# Redesigning a nanobody against a Treponema primitia protein

The target is a conserved plasmid protein from Treponema primitia.

Target sequence: MGYEIRFLDSALEDVDSIIVYLSQFYPSTPQKFLDALERCTVNLKNNPVMYALYPDNPAFRRVVLSDYLVFYKVDEEKSLVEIYRILHGSRNLSQNIPEQGSQ

Starting nanobody, numbered sequentially along the chain: EVQLVESGGGLVQPGGSLRLSCAASGFTNSDASMAWFRQAPGKEREGVSGIDTDSGTTYYADSVKGRFTISSDNAKNTVYLQMNSLRPEDTAVYYCARSKLYGVDSLRLNLYGYWGKGTLVTVSS

The two are predicted to dock like this:
Amino acid sequence: MGYEIRFLDSALEDVDSIIVYLSQFYPSTPQKFLDALERCTVNLKNNPVMYALYPDNPAFRRVVLSDYLVFYKVDEEKSLVEIYRILHGSRNLSQNIPEQGSQ
Amino acid sequence: EVQLVESGGGLVQPGGSLRLSCAASGFTNSDASMAWFRQAPGKEREGVSGIDTDSGTTYYADSVKGRFTISSDNAKNTVYLQMNSLRPEDTAVYYCARSKLYGVDSLRLNLYGYWGKGTLVTVSS
């Protein structure tokens, strides 16, 4: 079996905010984002180390989804992928990324 | 084509019980975050209960804890909501919903991309 995927509440808040923002454009725009995110989670279930470490804080790995960045950690002992944040690439990433493993 | 079909709604007196069913079909992935939402007249749609059909993890809005129980029968691709000790404020159209994402333990409305047409529950003396 693959890894379990878990969105932390901060990441779910990010998704909610992104959907609200994208809803002001074409109706398909939020849908395309969710489809891309779904494909990302399928990939992570099958290969959690598929995406590169985030250079500025290697406690995290980073996926690029269009204008958004998905930050996650892999717990190999629990076979668990935890998605921490989903942020627009223009945001100040150092202020928005959890500091747990960064130190 | 994907479908969510709710059934089991009806008219019931306060203190009564109903069991709602949501049959899912056409989905290529059987594991899902599924939920029940409800919308009373003049109110916004709100989350009631959810289940991750893979892990079996369940969650409830505070207003229904202890009275409602969500469960799944994965062999039938069906999710159930057992509603006990019903109150007039439970009157609403109840919608079955499915997230496009794995691992969603949340009743946030925007996280659900597939919806049934709803089934009406009326609790009235």

Nothing here is measured in the lab: structures and binding effects alike are computational predictions.

## Step 1

Problem: Identify the impact of changing binder leucine 101 to arginine and arginine 108 to glutamine. In the CDR3 loop, Leu101 nestles among target Phe7, Leu34, Leu37 and Glu38, while Arg108 forms salt bridges with target Asp9 and Glu13.

Solution: Predicted binding falls sharply, and no reliable pose emerges. Burying a charge in a greasy pocket and removing salt bridges could both hurt. The starting design remains the reference, which each step builds on and is compared with.

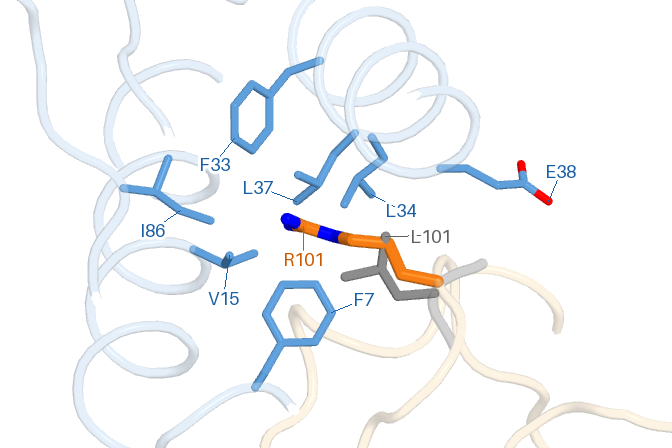
Leucine 101 to arginine, overlaid on the earlier pose, with the old side chain gray, the new one orange and target residues, including Phe7, Leu34 and Leu37, blue. These views use one predicted model apiece and draw its polar contacts as dashes; the description keeps to bonds found in a majority of the models.

## Step 2

Problem: What happens when binder asparagine 29 changes to leucine and lysine 100 to arginine? Asn29, in CDR1, has no steady partner; Lys100 touches target Gln31 and pairs with Asp35.

Solution: Predicted binding stays about level, so the reference stands. Arg100 trades those partners for target Leu34, and binder Tyr102 gains target Ile5 and Thr41, perhaps offsetting the losses.

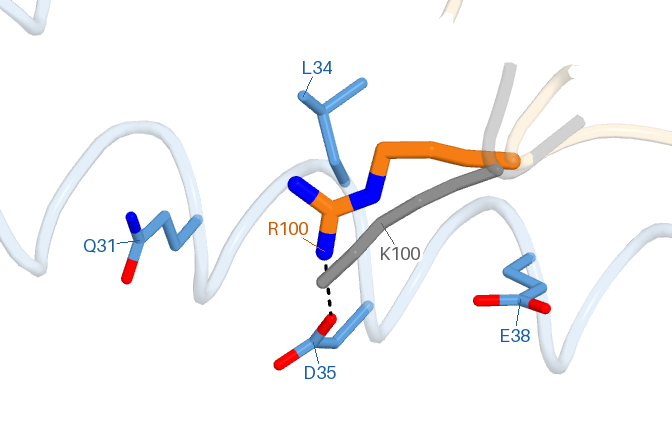
Lysine 100 to arginine, near target Gln31, Leu34 and Asp35.

## Step 3

Problem: Can I change binder aspartate 31 to phenylalanine without losing binding? This CDR1 residue makes no lasting target contact.

Solution: Yes, binding is predicted to improve greatly, and this becomes the reference. Phe31 has no steady partner either, but binder Tyr102 gives up packing against target Val42 and gains Ile5 and Thr41, hydrogen bonding to the latter's backbone. The benefit may therefore be indirect.

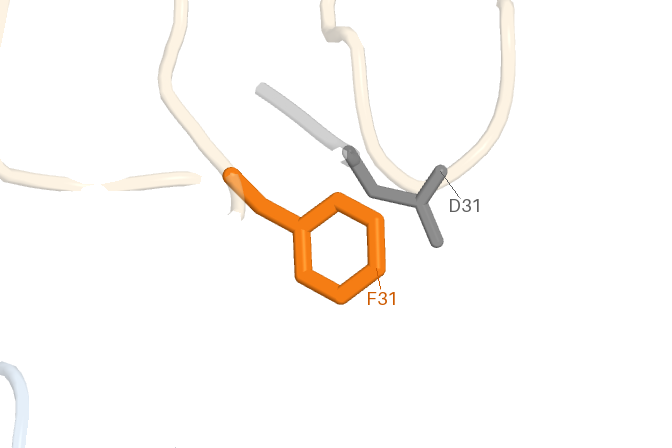
Aspartate 31 to phenylalanine, with no target residue close enough to draw.

## Step 4

Problem: Identify the effect of changing binder arginine 108 to glycine. Arg108 now pairs with target Asp9 and rests against Leu12 and Glu13.

Solution: Computed binding drops steeply. Gly108 loses these contacts, binder Asp105 sits near target Asp9, and binder Tyr102 loses its bonds to the target backbone. This acidic patch probably needs a positive partner.

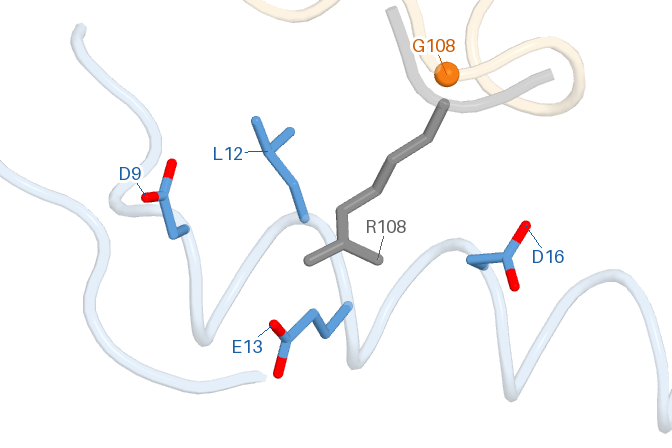
Arginine 108 to glycine, near target Asp9, Leu12 and Glu13.

## Step 5

Problem: What happens when binder serine 55 changes to aspartate? Ser55, in CDR2, lies against target Glu4.

Solution: Predicted binding goes far down. Asp55 gains a salt bridge to target Arg6 but brings its negative charge beside Glu4, and binder Tyr102 again loses its bonds to the target backbone. These costs appear to outweigh the new bridge.

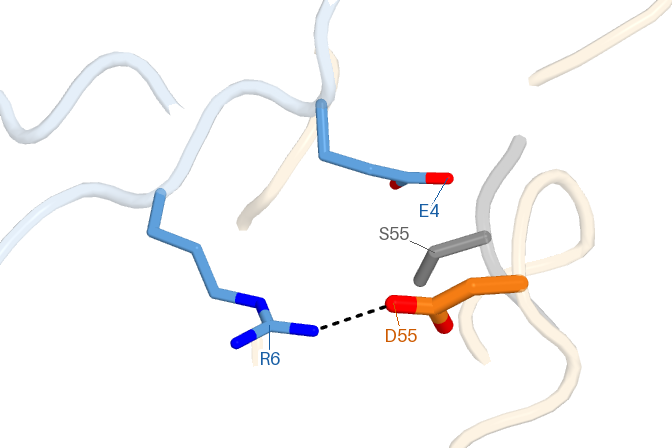
Serine 55 to aspartate, near target Glu4 and Arg6.

## Step 6

Problem: Can I safely change binder tyrosine 102 to isoleucine and leucine 109 to proline? Tyr102 touches target Ile5, Thr41 and Lys45, with hydrogen bonds to Thr41 and Val42. Leu109 has no steady partner.

Solution: Yes, binding is expected to improve, and both changes join the reference. Ile102 keeps target Ile5 and Lys45 without the hydrogen bonds, while binder Arg108 reaches target Asp16. Isoleucine may fit snugly and proline may stiffen the loop, but their contributions cannot be separated.

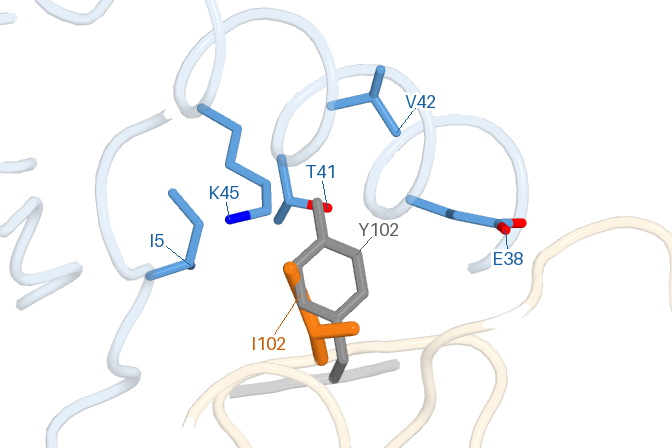
Tyrosine 102 to isoleucine, near target Ile5, Thr41 and Lys45.

## Step 7

Problem: Identify the impact of changing binder isoleucine 102 to methionine and serine 106 to proline. Ile102 contacts target Ile5 and Lys45; Ser106 grazes target Leu12.

Solution: Modelled binding weakens greatly. Met102 swaps target Ile5 for Thr41, and Pro106 has no steady contact. Binder Gly103 loses its backbone hydrogen bond to target Phe7, and binder Arg108 its bridge to target Asp9. Either change could be distorting CDR3.

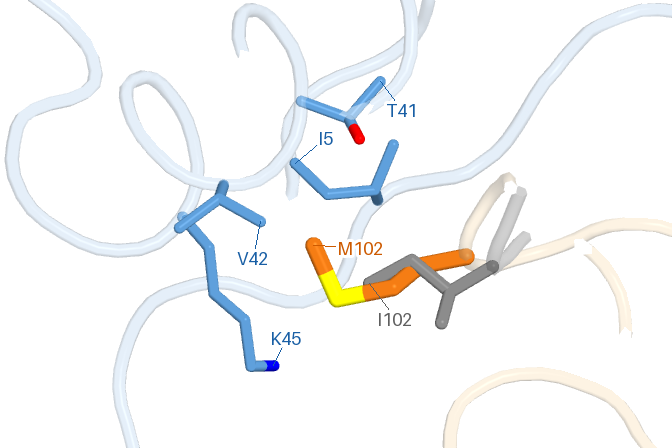
Isoleucine 102 to methionine, near target Ile5, Thr41 and Lys45.

## Step 8

Problem: What happens when binder asparagine 29 changes to arginine and glycine 103 to leucine? Asn29 now hydrogen bonds to target Glu38, and Gly103 bonds backbone to backbone with target Phe7.

Solution: Predicted binding plunges, with no trustworthy pose. Leucine may prevent the close approach to the target strand that glycine allows, though Arg29 could also contribute.

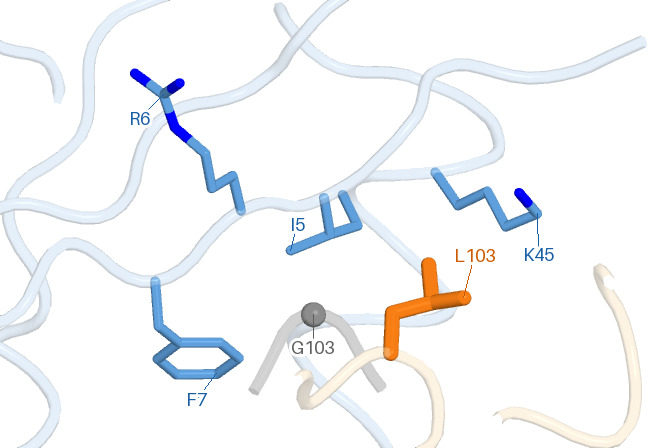
Glycine 103 to leucine, near target Ile5, Arg6 and Phe7.

## Step 9

Problem: Can I change binder glycine 103 to isoleucine and arginine 108 to lysine without losing binding? Gly103 holds the backbone of target Phe7; Arg108 pairs with target Asp9 and touches Asp16.

Solution: No, a large loss is predicted, and the pose is uncertain. Lysine preserves the charge, so crowding by branched isoleucine seems the likelier cause, although neither change is tested alone.

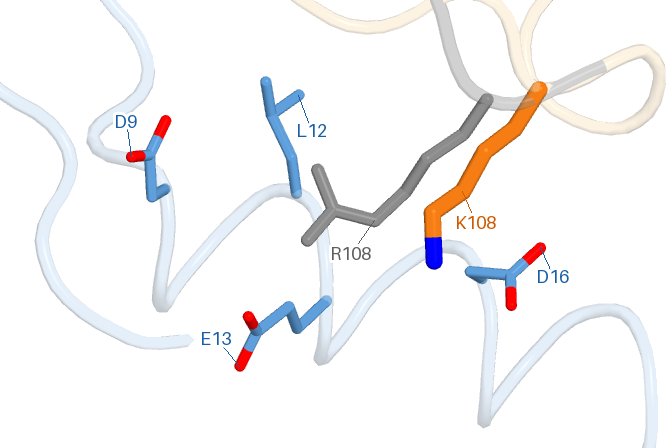
Arginine 108 to lysine, near target Asp9, Glu13 and Asp16.

## Step 10

Problem: Identify the effect of changing binder isoleucine 102 to methionine and glycine 103 to tyrosine. The original pair engages target Ile5, Lys45 and the Phe7 backbone.

Solution: Computed binding decreases sharply. Tyr103 takes over target Ile5 and hydrogen bonds to Lys45, but the backbone bond disappears. Met102 only brushes target Phe7, and binder Val104 leaves target Leu12. The new contacts apparently cannot compensate for a poorly seated loop.

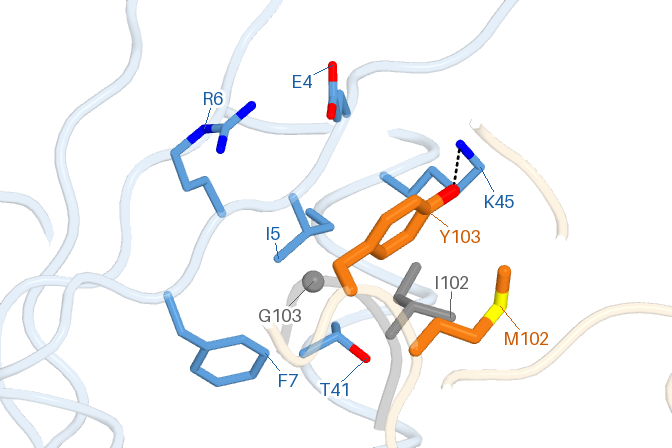
Glycine 103 to tyrosine and isoleucine 102 to methionine, near target Ile5, Phe7 and Lys45.

## Step 11

Problem: What happens when binder aspartate 54 changes to leucine? Asp54, in CDR2, forms a salt bridge with target Lys45.

Solution: Predicted binding drops a long way. Leu54 hardly reaches Lys45, binder Ile102 loses that lysine too, and binder Ser55 leaves target Glu4. The charge pair probably anchors this whole edge of the interface.

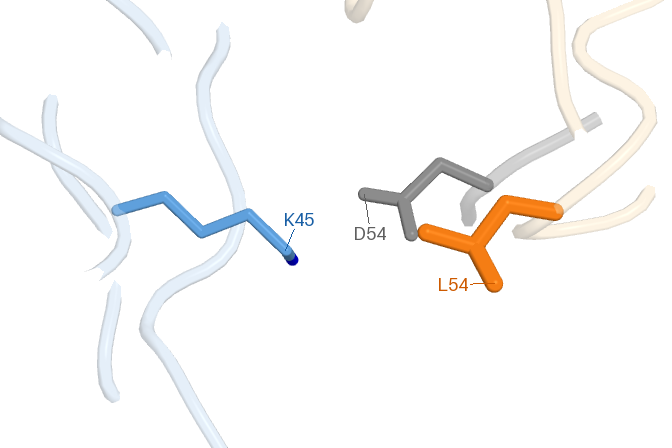
Aspartate 54 to leucine, near target Lys45.

## Step 12

Problem: Can I safely change binder aspartate 54 to proline and leucine 101 to tyrosine? Asp54 pairs with target Lys45, and Leu101 sits among target Phe7, Leu37 and Glu38.

Solution: No, binding is expected to fall heavily, and no dependable pose is found. Losing the acid may be enough, as step 11 suggests, and tyrosine may also overfill the pocket.

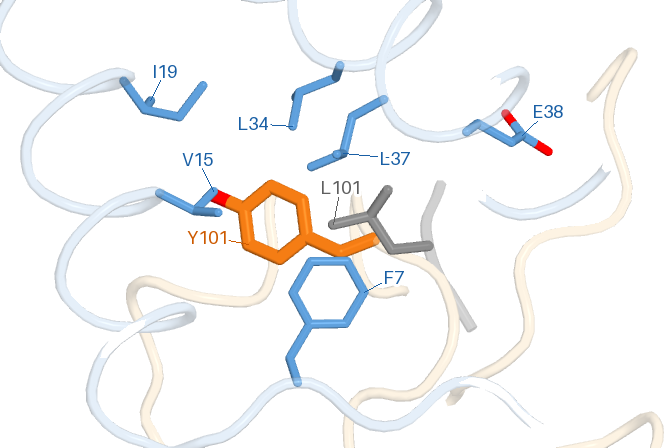
Leucine 101 to tyrosine, near target Phe7, Leu37 and Glu38.

## Step 13

Problem: Identify the impact of changing binder aspartate 105 to leucine. Asp105 only skims target Phe7 and Leu12.

Solution: Predicted binding is essentially unaffected, and the reference stays. Leu105 leans on target Arg6, while binder Arg108 shifts its packing from target Asp16 to Leu12. This position seems peripheral.

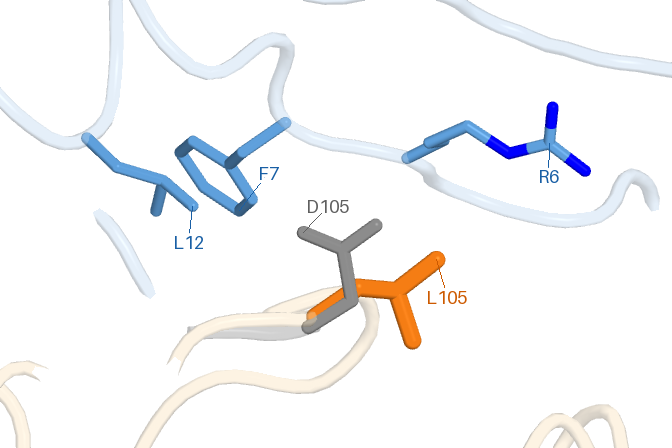
Aspartate 105 to leucine, near target Arg6, Phe7 and Leu12.

## Step 14

Problem: What happens when binder asparagine 110 changes to serine? Asn110 hydrogen bonds to Asp16 on a target helix.

Solution: Modelled binding goes down. Ser110 keeps that bond, while binder Arg108 loses contact with Asp16. The shorter side chain may cover the helix less well, but the contacts offer no clear explanation.

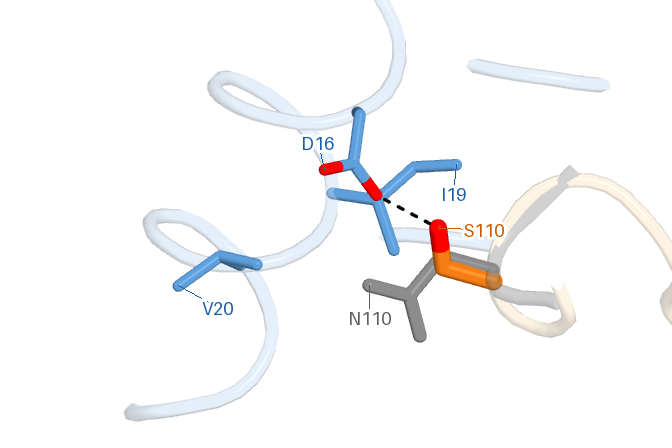
Asparagine 110 to serine, near target Asp16, Ile19 and Val20.

## Step 15

Problem: Can I change binder asparagine 110 to arginine without losing binding? Again, the existing hydrogen bond is to target Asp16.

Solution: Yes, binding is predicted to hold steady, though the reference keeps Asn110. Arg110 forms a salt bridge with target Asp16 and lies along Ile19 and Val20. Binder Arg108 loses Asp16, so gains and losses may cancel.

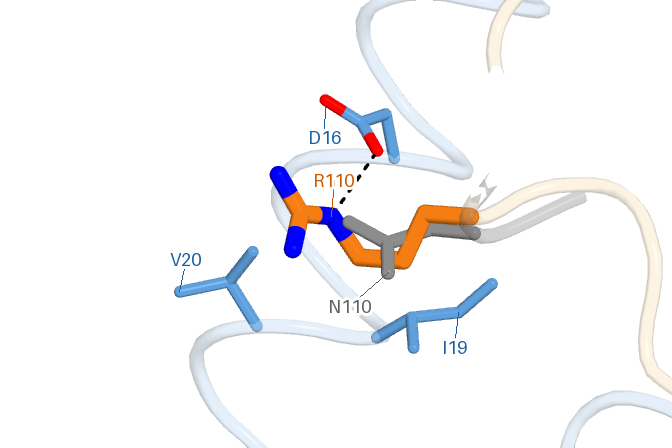
Asparagine 110 to arginine, near target Asp16, Ile19 and Val20.

## Step 16

Problem: Identify the effect of changing binder isoleucine 102 to glycine. Ile102 rests against target Ile5 and Lys45.

Solution: Computed binding decreases. Gly102 makes only glancing contact with target Ile5 and Phe7, while binder Phe31 picks up target Lys45. The lost hydrophobic packing is probably not fully replaced.

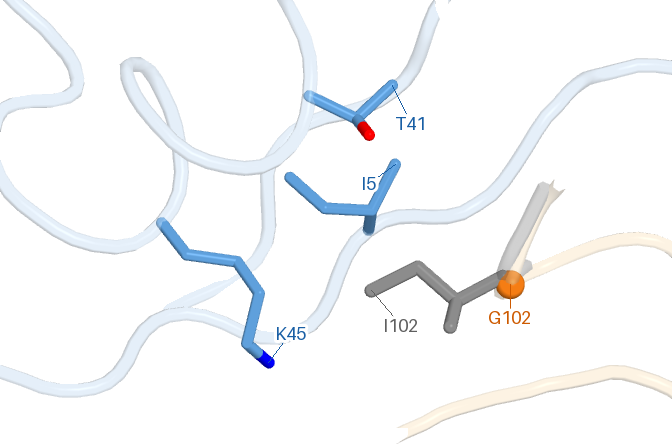
Isoleucine 102 to glycine, near target Ile5, Thr41 and Lys45.

## Step 17

Problem: What happens when binder glycine 113 changes to proline? Gly113, late in CDR3, has no steady target partner.

Solution: Predicted binding goes up, and the change joins the reference. Pro113 just grazes target Leu34, and binder Arg108 gains a salt bridge with target Asp16. Proline restricts the backbone, which may steady the loop in its bound shape.

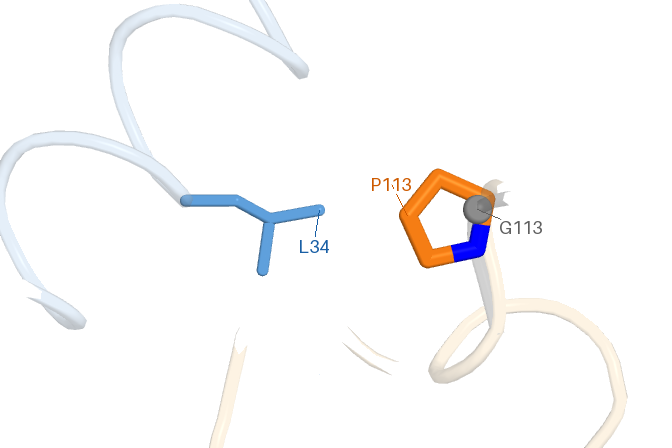
Glycine 113 to proline, near target Leu34.

## What this target wants

The best design combines aspartate 31 to phenylalanine, tyrosine 102 to isoleucine, leucine 109 to proline and glycine 113 to proline. It is predicted to bind far better than the start, with a confidently modelled interface.

Final sequence: EVQLVESGGGLVQPGGSLRLSCAASGFTNSFASMAWFRQAPGKEREGVSGIDTDSGTTYYADSVKGRFTISSDNAKNTVYLQMNSLRPEDTAVYYCARSKLIGVDSLRPNLYPYWGKGTLVTVSS

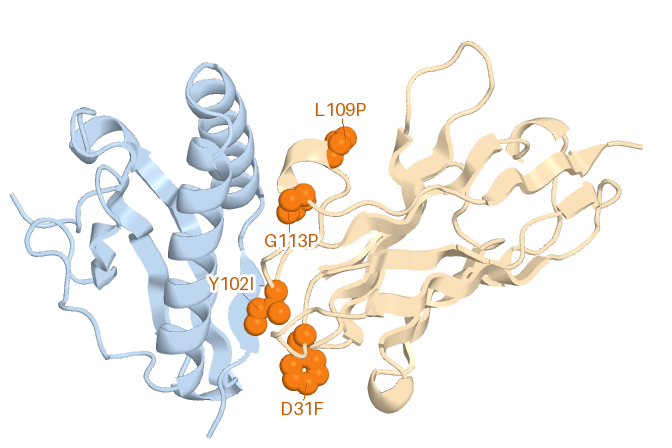
The final complex, with the target pale blue, the binder pale orange and changed side chains as orange spheres.

The predictions favor a hydrophobic CDR3 core: Leu101 against target Phe7 and Leu37, Ile102 against target Ile5, and Val104 and Leu111 around target Leu12. They also favor glycine at binder position 103, bonded to the target strand at Phe7.

Complementary charges surround that core, with binder Asp54 facing target Lys45 and binder Arg108 facing target Asp9 and Asp16. Binder Lys100 pairs with target Asp35, though that bridge seems dispensable. At binder position 110, asparagine or arginine fares better than serine. Phe31 and Pro113 help despite little direct contact, so residues bordering the interface deserve attention.

The predictions argue against removing the charges at binder positions 54 and 108, placing an acid at 55 or stripping the side chain from 102. Bulk at 103 and arginine or tyrosine at 101 also look risky, although these appear only alongside other changes.